# Mutating an antibody Fv against V-type ATP synthase subunit F

Target, bacterial V-type ATP synthase subunit F: MMEIALIGDRHTIYGFRLAGIKKTFLIEDSRQEDIRGILKDLFEDSTALILITEKIAAKIRVLLEEANRFRKGIMPIILQIPDSGGPLISAVDPMRELIKRTVGFEIA

Starting Fv, heavy (HC) and light (LC) chains, each numbered sequentially: VH: EVQLVESGGGLVQPGGSLRLSCAASGFTFDDYDIHWVRQAPGKGLEWVASILASIGDTSYADSVKGRFTISADTSKNTAYLQMNSLRAEDTAVYYCARPDGSSPYALTTYDLAYWGQGTLVTVSS VL: DIQMTQSPSSLSASVGDRVTITCRASQSIYIAVAWYQQKPGKAPKLLIYSASYLESGVPSRFSGSRSGTDFTLTISSLQPEDFATYYCQQTLSPPLTFGQGTKVEIK

Predicted starting complex, target first:
């Protein structure tokens, strides 16, 4: 169906497991080549939404622009989210609502 | 110095119940998924269930959903697999395993680097 | 569910041979693949994670690669201690799934 992917640090990934997001990519020191390939695959798949933490998004901005050229219509939507800095559980419900408003459906 | 030690295996009749334990040491228990993987005699590996104790996240293989329950007691650094309504096809060596959490190149948290010795469950009349 | 189709089911080889083992994923899993070695009576041992990265302590004769949904484990020069059964596993998301295994035997 519609899929959501998350690229982030360990704590962010764990927090989003509570929100039901299972397609997660731990990117702390991965090679840039790996990230490029992952983004290309996500843009070619049926991924509807890619969540990326702000620090990682800043590091890979050029790669995100490159991947965007493979876009098939309006999806995937790329949404930057704050890096983990507080209780992960308290961030889950506001993020569910933001995602719902952004893509028009509720994440499972 | 990571160690995982399974226990609780044995002989049980079909329809019976058994609880397996995975005693963990040498790491911060809450930080890592704990997985159960089984291997029937002469057969391949089959993932069974996982738990991330810090958030209570659990997942199960379809073959065991509704019959098996994974849980954890963080005060004892121990994960459990409660097996109910056992069937002959559940006969296997059951391993617990933990991901490698230290590599900067791990893309996910499911690369199973540490394994226990296994405990045998035999379901037979 | 993501299926991992591993081939061959067995192979015979001599010390010094180059050995390749292949897994195909039923859908895109990016580089989320691990490879394990298992000897009789022992737990599996992680060799390769993220398709191509060697786990600490694994000899450099082991390597992994990806082409689309096809993943390959290569042993560049087979050693006596490499006769074992090898498994691939998708590591993207639960339910985690293993290939059927490849038994590498002495020719």
């Amino acid at each position: 169906m519609m899929e959501i992917a998350l690229i982030g640090d360990r704590h962010t990934i764990y927090g989003f497991r509570l929100a039901g997001i299972k397609k997660t990519f731990l990117i702390e020191d991965s090679r840039q080549e790996d990230i490029r390939g992952i983004l290309k695959d996500l843009f070619e798949d049926s991924t509807a939404l890619i969540l990326i933490t702000e620090k990682i998004a800043a590091k890979i901005r050029v790669l995100l622009e490159e991947a965007n050229r493979f876009r098939k219509g309006i999806m995937p939507i790329i949404l930057q989210i704050p890096d983990s800095g507080g209780p992960l559980i308290s961030a889950v419900d506001p993020m569910r609502e933001l995602i719902k408003r952004t893509v028009g459906f509720e994440i499972a | 110095e990571v160690q995982l030690v399974e226990s609780g295996g044995g002989l049980v009749q079909p329809g019976g119940s058994l609880r397996l334990s995975c005693a963990a040491s040498g790491f911060t228990f809450d930080d890592y998924d704990i997985h159960w993987v089984r291997q029937a005699p002469g057969k391949g590996l089959e993932w069974v269930a996982s738990i991330l104790a810090s958030i209570g996240d659990t997942s199960y293989a379809d073959s065991v959903k509704g019959r098996f329950t994974i849980s954890a007691d963080t005060s004892k650094n121990t994960a459990y697999l409660q097996m109910n309504s056992l069937r002959a096809e559940d006969t296997a060596v059951y391993y617990c395993a933990r991901p490698d959490g230290s590599s900067p190149y791990a893309l996910t948290t499911y690369d199973l680097a540490y394994w226990g010795q296994g405990t045998l469950v035999t379901v037979s009349s | 569910d993501i299926q991992m189709t591993q081939s061959p089911s067995s192979l015979s080889a001599s010390v010094g041979d180059r050995v390749t083992i292949t897994c195909r994923a039923s859908q895109s899993i990016y580089i989320a693949v691990a490879w394990y070695q298992q000897k009789p009576g022992k737990a599996p041992k992680l060799l390769i994670y993220s398709a191509s990265y060697l786990e600490s302590g694994v000899p450099s004769r082991f390597s992994g690669s990806r082409s689309g949904t096809d993943f390959t484990l290569t042993i560049s020069s087979l050693q006596p201690e490499d006769f074992a059964t090898y498994y691939c596993q998708q590591t993207l998301s639960p339910p985690l799934t293993f290939g059927q295994g490849t038994k590498v035997e002495i020719k």

All structures and binding outcomes here came from prediction, and nothing was measured.

## HC L52W

HC Leu52, in CDR-H2, packed against target Tyr14. Mutating it to tryptophan was predicted to be severely damaging, and the starting design remained the incumbent. The variant could not be placed reliably on the target, perhaps because the indole was too bulky for this spot.

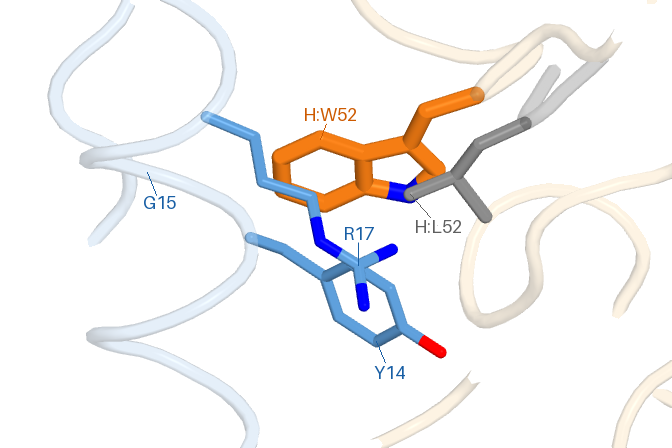
HC L52W near target Tyr14, Gly15 and Arg17, with the old side chain gray, the new one orange and the target blue. Throughout, dashed lines are the polar contacts of just the one model drawn; the discussion ignores those that don't recur across predictions.

## HC G101P

HC Gly101, in CDR-H3, made a backbone hydrogen bond to target Arg10. With proline there, predicted affinity increased sharply, and the variant became the incumbent. The ring packed on Arg10 in place of that bond, while HC Thr109 reached target Leu26 and LC Tyr30 reached target Ile38. Proline restricts the backbone, so it may have steadied the loop as well as adding surface.

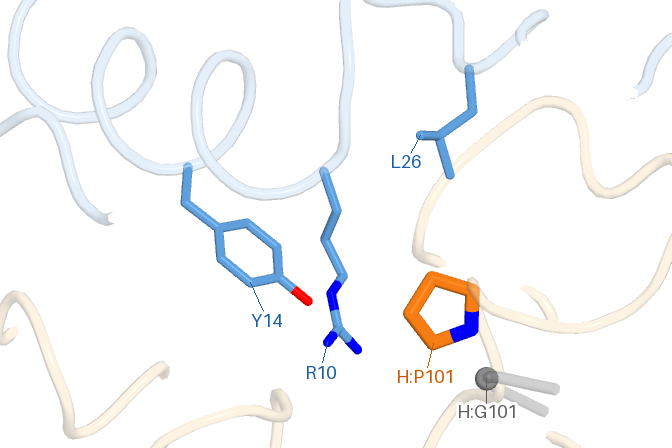
HC G101P with target Arg10, Tyr14 and Leu26.

## LC S93R

LC Ser93, in CDR-L3, only grazed target Lys22. Arginine was predicted to be tolerated, without displacing the incumbent. It formed a salt bridge with target Glu3 and packed on Lys22, but LC Tyr30 lost target Ile38. An exposed ion pair may gain little over contact with water.

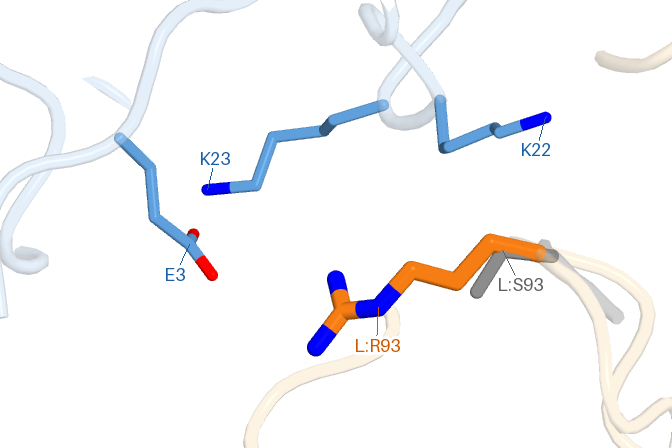
LC S93R with target Glu3, Lys22 and Lys23.

## HC S54M/D57G and LC S93R

In CDR-H2, HC Ser54 brushed target Ile89, and HC Asp57 packed and formed a salt bridge with target Arg17. LC Ser93 lay at the edge of target Lys22. The variant underperformed the incumbent in silico. HC Met54 packed on target His11 and LC Arg93 on Lys22, but HC Gly57 kept no lasting contact. Since S93R alone had been neutral, the HC pair was the likelier cause, possibly by uncovering Arg17.

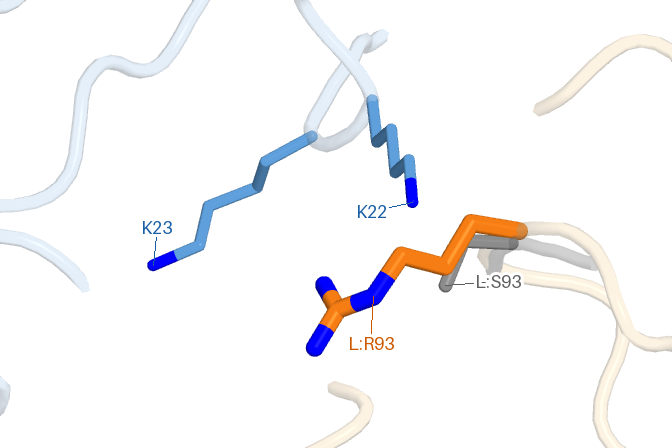
LC S93R with target Lys22 and Lys23.

## LC Y53L

LC Tyr53, in CDR-L2, lay against target Arg31 and Asp34 and hydrogen-bonded to the latter. Predicted affinity decreased with leucine, so the mutation was dropped. Leucine scarcely reached Arg31 and left Asp34. This charged patch probably suited tyrosine, which offers both a flat ring and a hydroxyl.

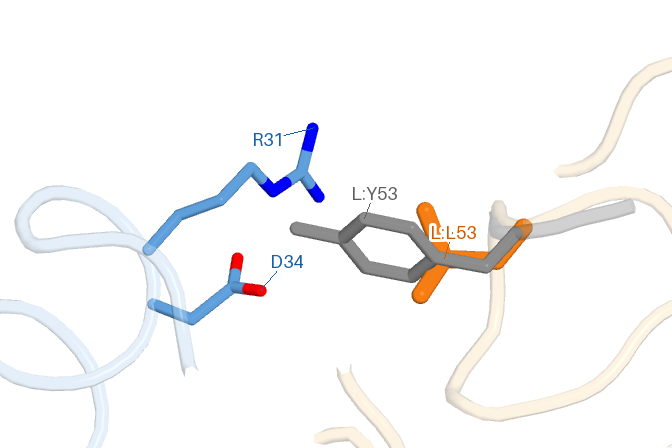
LC Y53L with target Arg31 and Asp34.

## HC L52I/D57L and LC I31L

HC Leu52 touched target Tyr14, HC Asp57 paired with target Arg17, and LC Ile31, in CDR-L1, rested on target Asp34. The combination was predicted to be damaging and was not kept. HC Ile52 and LC Leu31 retained their partners, and HC Leu57 packed on Arg17 and target Leu18. However, HC Asp33 traded its Arg17 salt bridge for a hydrogen bond to Tyr14, and HC Leu107 lost target Phe25. Leaving Arg17 without an acidic partner may have been costly, though no single mutation could be blamed.

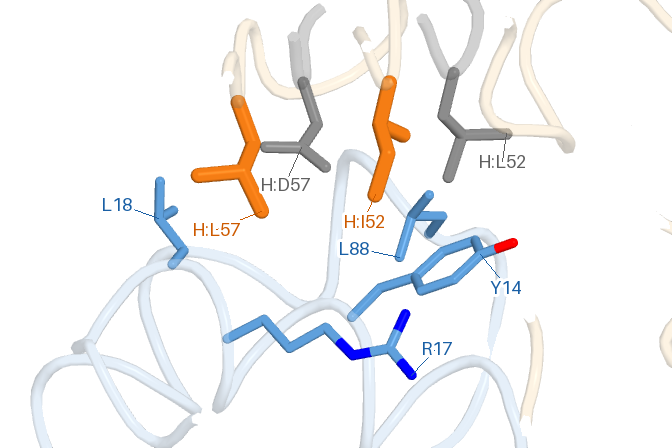
HC L52I/D57L with target Tyr14, Arg17, Leu18 and Leu88.

## LC Y30N

LC Tyr30, in CDR-L1, hydrogen-bonded to target Lys23 and Asp45 and covered target Phe25, Ile38, Asp41 and Leu42. Asparagine left predicted affinity about level, and the incumbent stood. It hydrogen-bonded to Asp41 and the target Gly37 backbone and still touched Ile38, while LC Ser28 picked up Asp45. These polar contacts apparently made up for the missing ring.

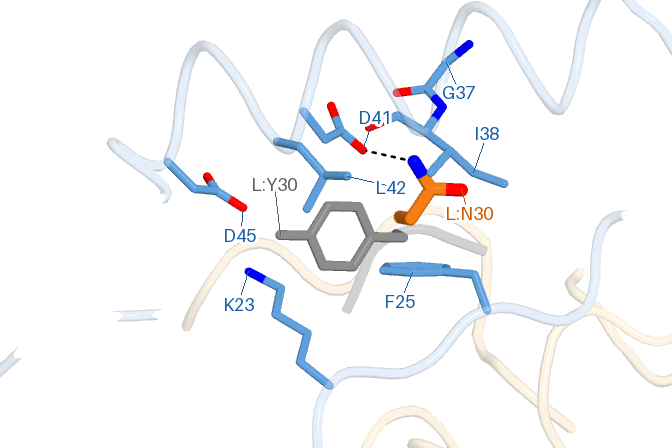
LC Y30N with target Lys23, Phe25, Gly37, Ile38, Asp41, Leu42 and Asp45.

## HC Y105D/T108P and LC S93H

In CDR-H3, HC Tyr105 packed along target Asp29, Ser30 and Arg31, and HC Thr108 skimmed target Thr24 and Leu26. LC Ser93 lightly touched target Lys22. This variant underperformed badly in silico and was discarded. No dependable complex emerged, leaving no contacts to explain the result. An acid near Asp29 or a proline distorting the loop could have contributed.

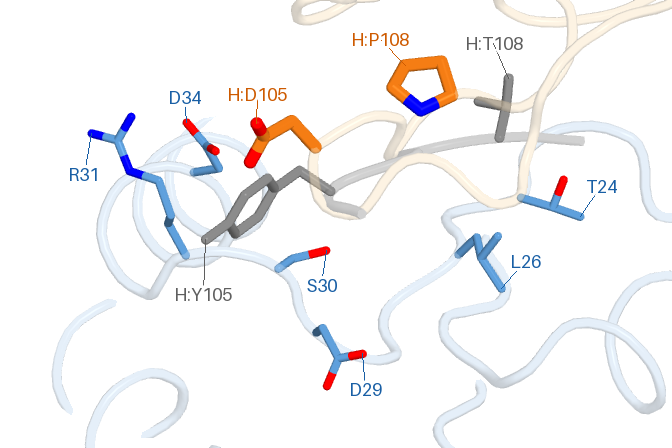
HC Y105D/T108P with target Thr24, Leu26, Asp29, Ser30, Arg31 and Asp34.

## HC I55M and LC Y53N

HC Ile55, in CDR-H2, packed on target Arg17, Leu18 and Ile89, while LC Tyr53 engaged target Arg31 and Asp34. Predicted affinity decreased, and neither mutation was kept. HC Met55 shifted from Arg17 toward target Tyr14 and Gly15, and HC Asp57 lost its salt bridge. LC Asn53 hydrogen-bonded to Arg31 but left Asp34. Removing the tyrosine plausibly hurt again, although the methionine may have shared the cost.

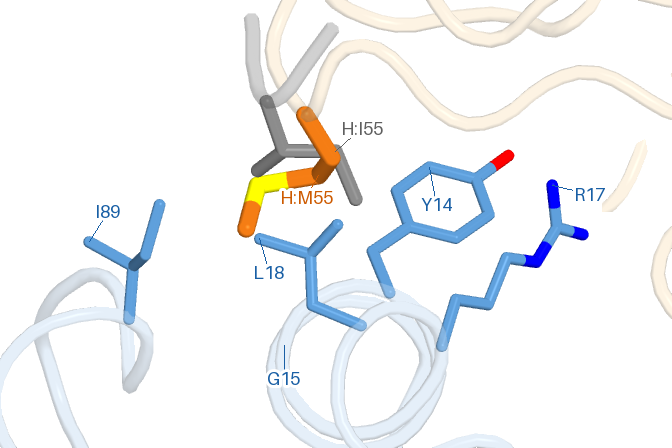
HC I55M with target Tyr14, Gly15, Arg17, Leu18 and Ile89.

## HC D33E/D57L

HC Asp33, in CDR-H1, and HC Asp57 each paired with the charge of target Arg17. The double mutation was predicted to be advantageous and became the incumbent. HC Glu33 held the salt bridge while packing and hydrogen-bonding with target Tyr14. HC Leu57 covered Arg17 and target Leu18, and HC Ile55 reached target Leu88. The earlier D57L variant had lost the bridge from HC 33, so the longer glutamate may have preserved charge pairing while leucine added nonpolar contact.

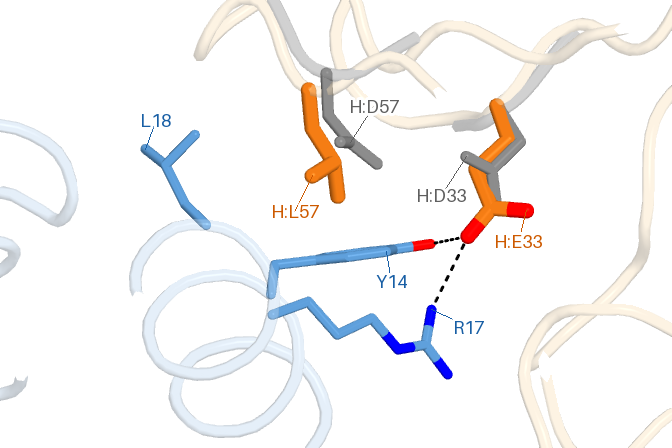
HC D33E/D57L with target Tyr14, Arg17 and Leu18.

## HC A106F/L107Y/T108I

HC Ala106 and Thr108 made only glancing contact around target Leu26. Between them, HC Leu107 packed on target Phe25 and Ile38 and formed a backbone-to-backbone hydrogen bond with Leu26. Enlarging all three was predicted to be severely damaging, so the incumbent stayed. The binding mode was unresolved, but the added bulk may have crowded CDR-H3 off the target strand.

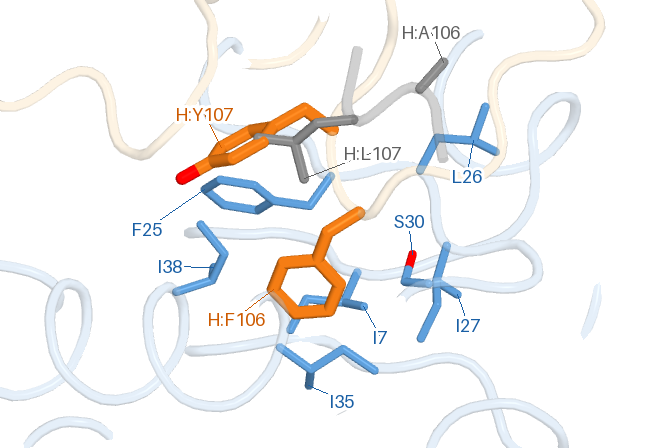
HC A106F/L107Y with target Ile7, Phe25, Leu26, Ile27, Ser30, Ile35 and Ile38.

## HC T108S

HC Thr108 just reached target Thr24 and Leu26. Serine was predicted to be tolerated, and the incumbent was unchanged. It still grazed Leu26, and HC Leu107 gained contact with target Asp34. The threonine methyl evidently contributed little.

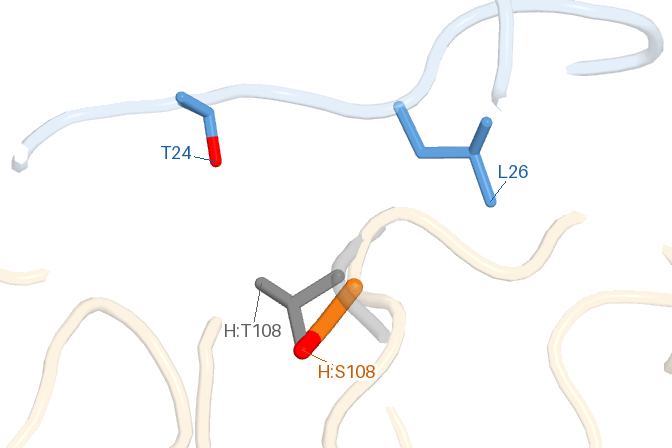
HC T108S with target Thr24 and Leu26.

## HC L57H and LC Y30R

HC Leu57 covered target Arg17 and Leu18, and LC Tyr30 spanned target Lys23, Phe25, Asp41, Leu42 and Asp45. Predicted affinity decreased steeply, and the pair was rejected. HC His57 kept the same partners, but HC Ile55 lost target Tyr14 and Leu88. LC Arg30 formed a salt bridge with Asp41 and touched target Gly37, abandoning the tyrosine's other partners. Because asparagine had been tolerated at LC 30, ring loss alone seemed insufficient; the new charge or the CDR-H2 disturbance may have mattered.

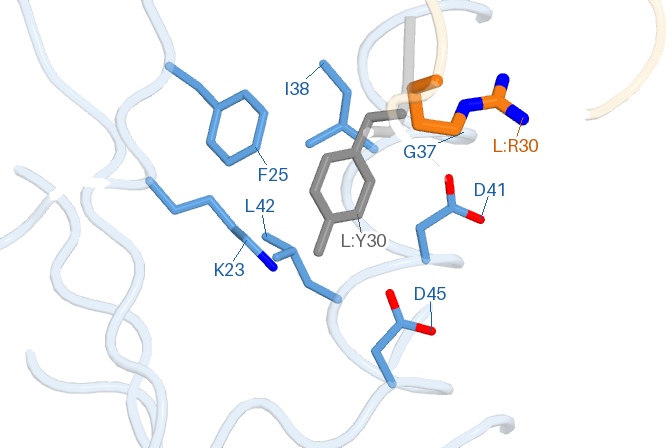
LC Y30R with target Lys23, Phe25, Gly37, Ile38, Asp41, Leu42 and Asp45.

## HC A106I and LC Y30K/Y53I

HC Ala106 brushed target Leu26, LC Tyr30 bridged target Lys23 and Asp45, and LC Tyr53 held target Arg31 and Asp34. The variant underperformed the incumbent by a wide margin in silico and was set aside. Its placement was too uncertain to interpret. Losing LC Tyr53 fitted the earlier pattern, but the other mutations could also have contributed.

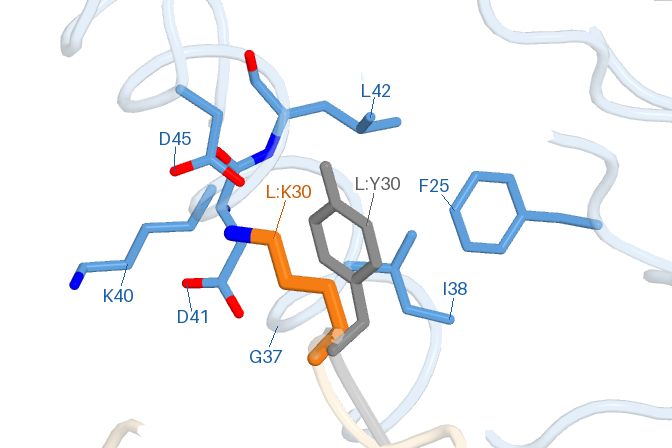
LC Y30K, overlaid on the incumbent's pose, with target Phe25, Gly37, Ile38, Lys40, Asp41, Leu42 and Asp45.

## HC Y32P/L107A and LC S28N

HC Tyr32, in CDR-H1, skimmed target Arg10, and HC Leu107 packed on target Phe25 and Ile38. LC Ser28, in CDR-L1, lay loosely by target Asp41 and Asp45. Together the mutations were predicted to be strongly damaging, and none was kept. LC Asn28 hydrogen-bonded to Asp45. HC Ala107 retained the backbone bond to target Leu26 but lost its packing. HC Pro32 made no stable contact, and neighboring HC Glu33 lost its salt bridge to target Arg17. Either lost packing or a distorted CDR-H1 could explain the drop.

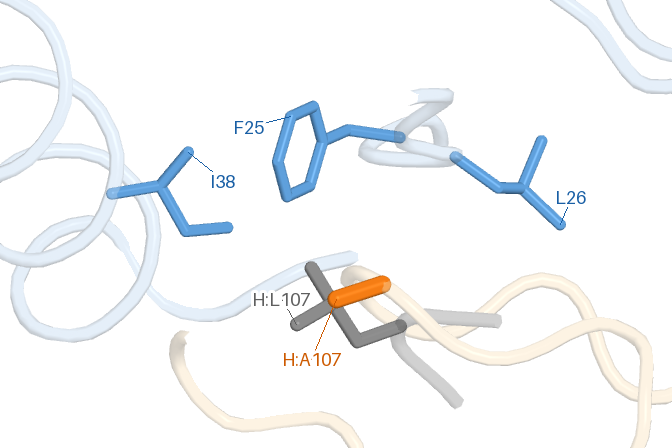
HC L107A with target Phe25, Leu26 and Ile38.

## LC L92S

LC Leu92, in CDR-L3, packed on target Lys23 and Phe25. Serine decreased predicted affinity, leaving the incumbent in place. It only skirted target Lys22, Lys23 and Thr24, and was probably too small and polar to cover the Phe25 ring.

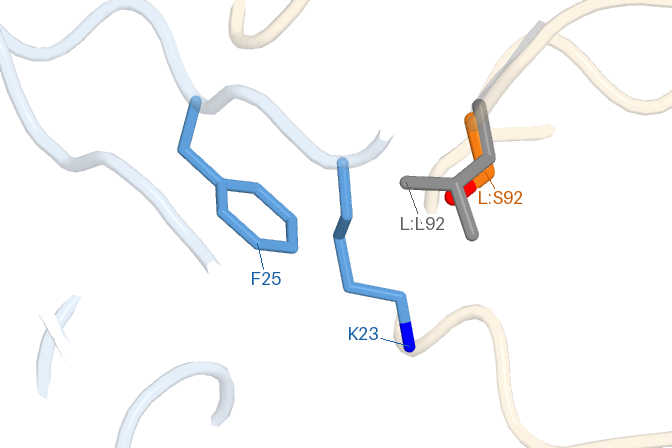
LC L92S with target Lys23 and Phe25.

## HC A106S

HC Ala106 sat at the fringe of target Leu26. Serine performed about as well in silico and was not adopted. Contact remained marginal, suggesting that the hydroxyl neither found a partner nor got in the way.

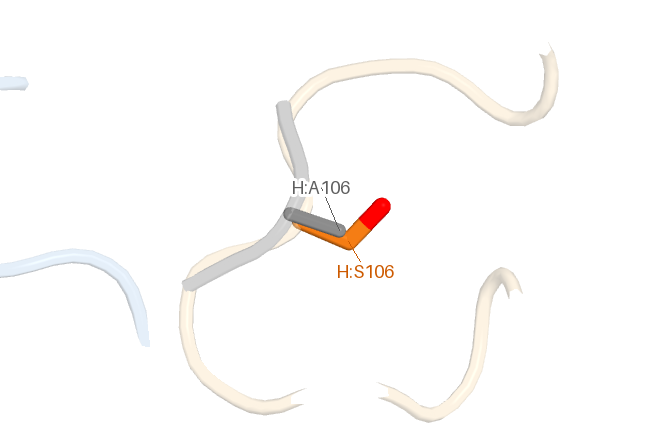
HC A106S, with no target residue close enough to be drawn.

## HC T108S and LC I31L/A32L

HC Thr108 grazed target Thr24 and Leu26. In CDR-L1, LC Ile31 touched target Asp34, and LC Ala32 had no steady partner. This variant outperformed the incumbent in silico and replaced it. LC Leu31 extended to target Ile38, and LC Leu32 packed on target Phe25. HC Tyr32 settled on target Arg10, though HC Glu33 lost its hydrogen bond to target Tyr14. With T108S neutral alone, the gain probably came from the LC pair covering more hydrophobic surface.

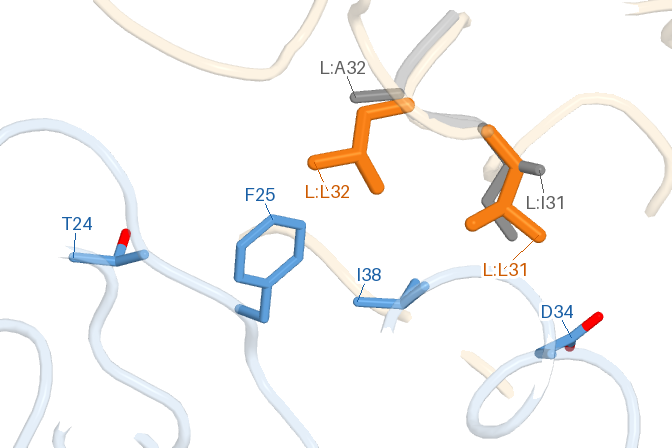
LC I31L/A32L with target Thr24, Phe25, Asp34 and Ile38.

## The resulting design

The best design carried HC D33E/D57L/G101P/T108S and LC I31L/A32L. It far outperformed the start in silico, and its interface was predicted with confidence.

Final sequence: VH: EVQLVESGGGLVQPGGSLRLSCAASGFTFDDYEIHWVRQAPGKGLEWVASILASIGLTSYADSVKGRFTISADTSKNTAYLQMNSLRAEDTAVYYCARPDPSSPYALSTYDLAYWGQGTLVTVSS VL: DIQMTQSPSSLSASVGDRVTITCRASQSIYLLVAWYQQKPGKAPKLLIYSASYLESGVPSRFSGSRSGTDFTLTISSLQPEDFATYYCQQTLSPPLTFGQGTKVEIK

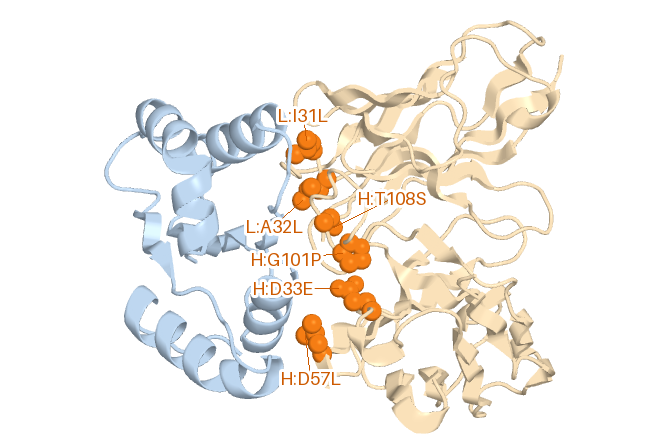
The final complex, with the target pale blue, the binder pale orange and the side chains that differ from the start as orange spheres.

## What this target wants from a binder

Along the target helix from Arg10 to Leu18, the predictions favored proline at HC 101 against Arg10 and an acid at HC 33 paired with Arg17, best as glutamate alongside HC Leu57. Medium aliphatic side chains at HC 52, 55 and 57 covered Tyr14 and Leu18. HC Thr109 and Tyr110 also hydrogen-bonded to Arg17, but were never varied.

Around target Phe25 and Ile38, the predictions favored leucines at LC 31, 32 and 92 and HC 107, with the HC 107 backbone bonded to target Leu26. Tyrosine at LC 53 suited target Arg31 and Asp34, with HC Tyr105 also on Arg31. LC 30 accepted tyrosine or asparagine, both neutral hydrogen bonders, near target Asp41, which paired with framework LC Arg66. Small residues sufficed at HC 106 and 108.

The predictions argued against tryptophan at HC 52, serine at LC 92 and replacing LC Tyr53. Bulk at HC 106–108, positive charge at LC 30 and leaving target Arg17 without an acid also looked unfavorable, though only in combined variants. A new peripheral salt bridge from LC 93 brought no predicted gain.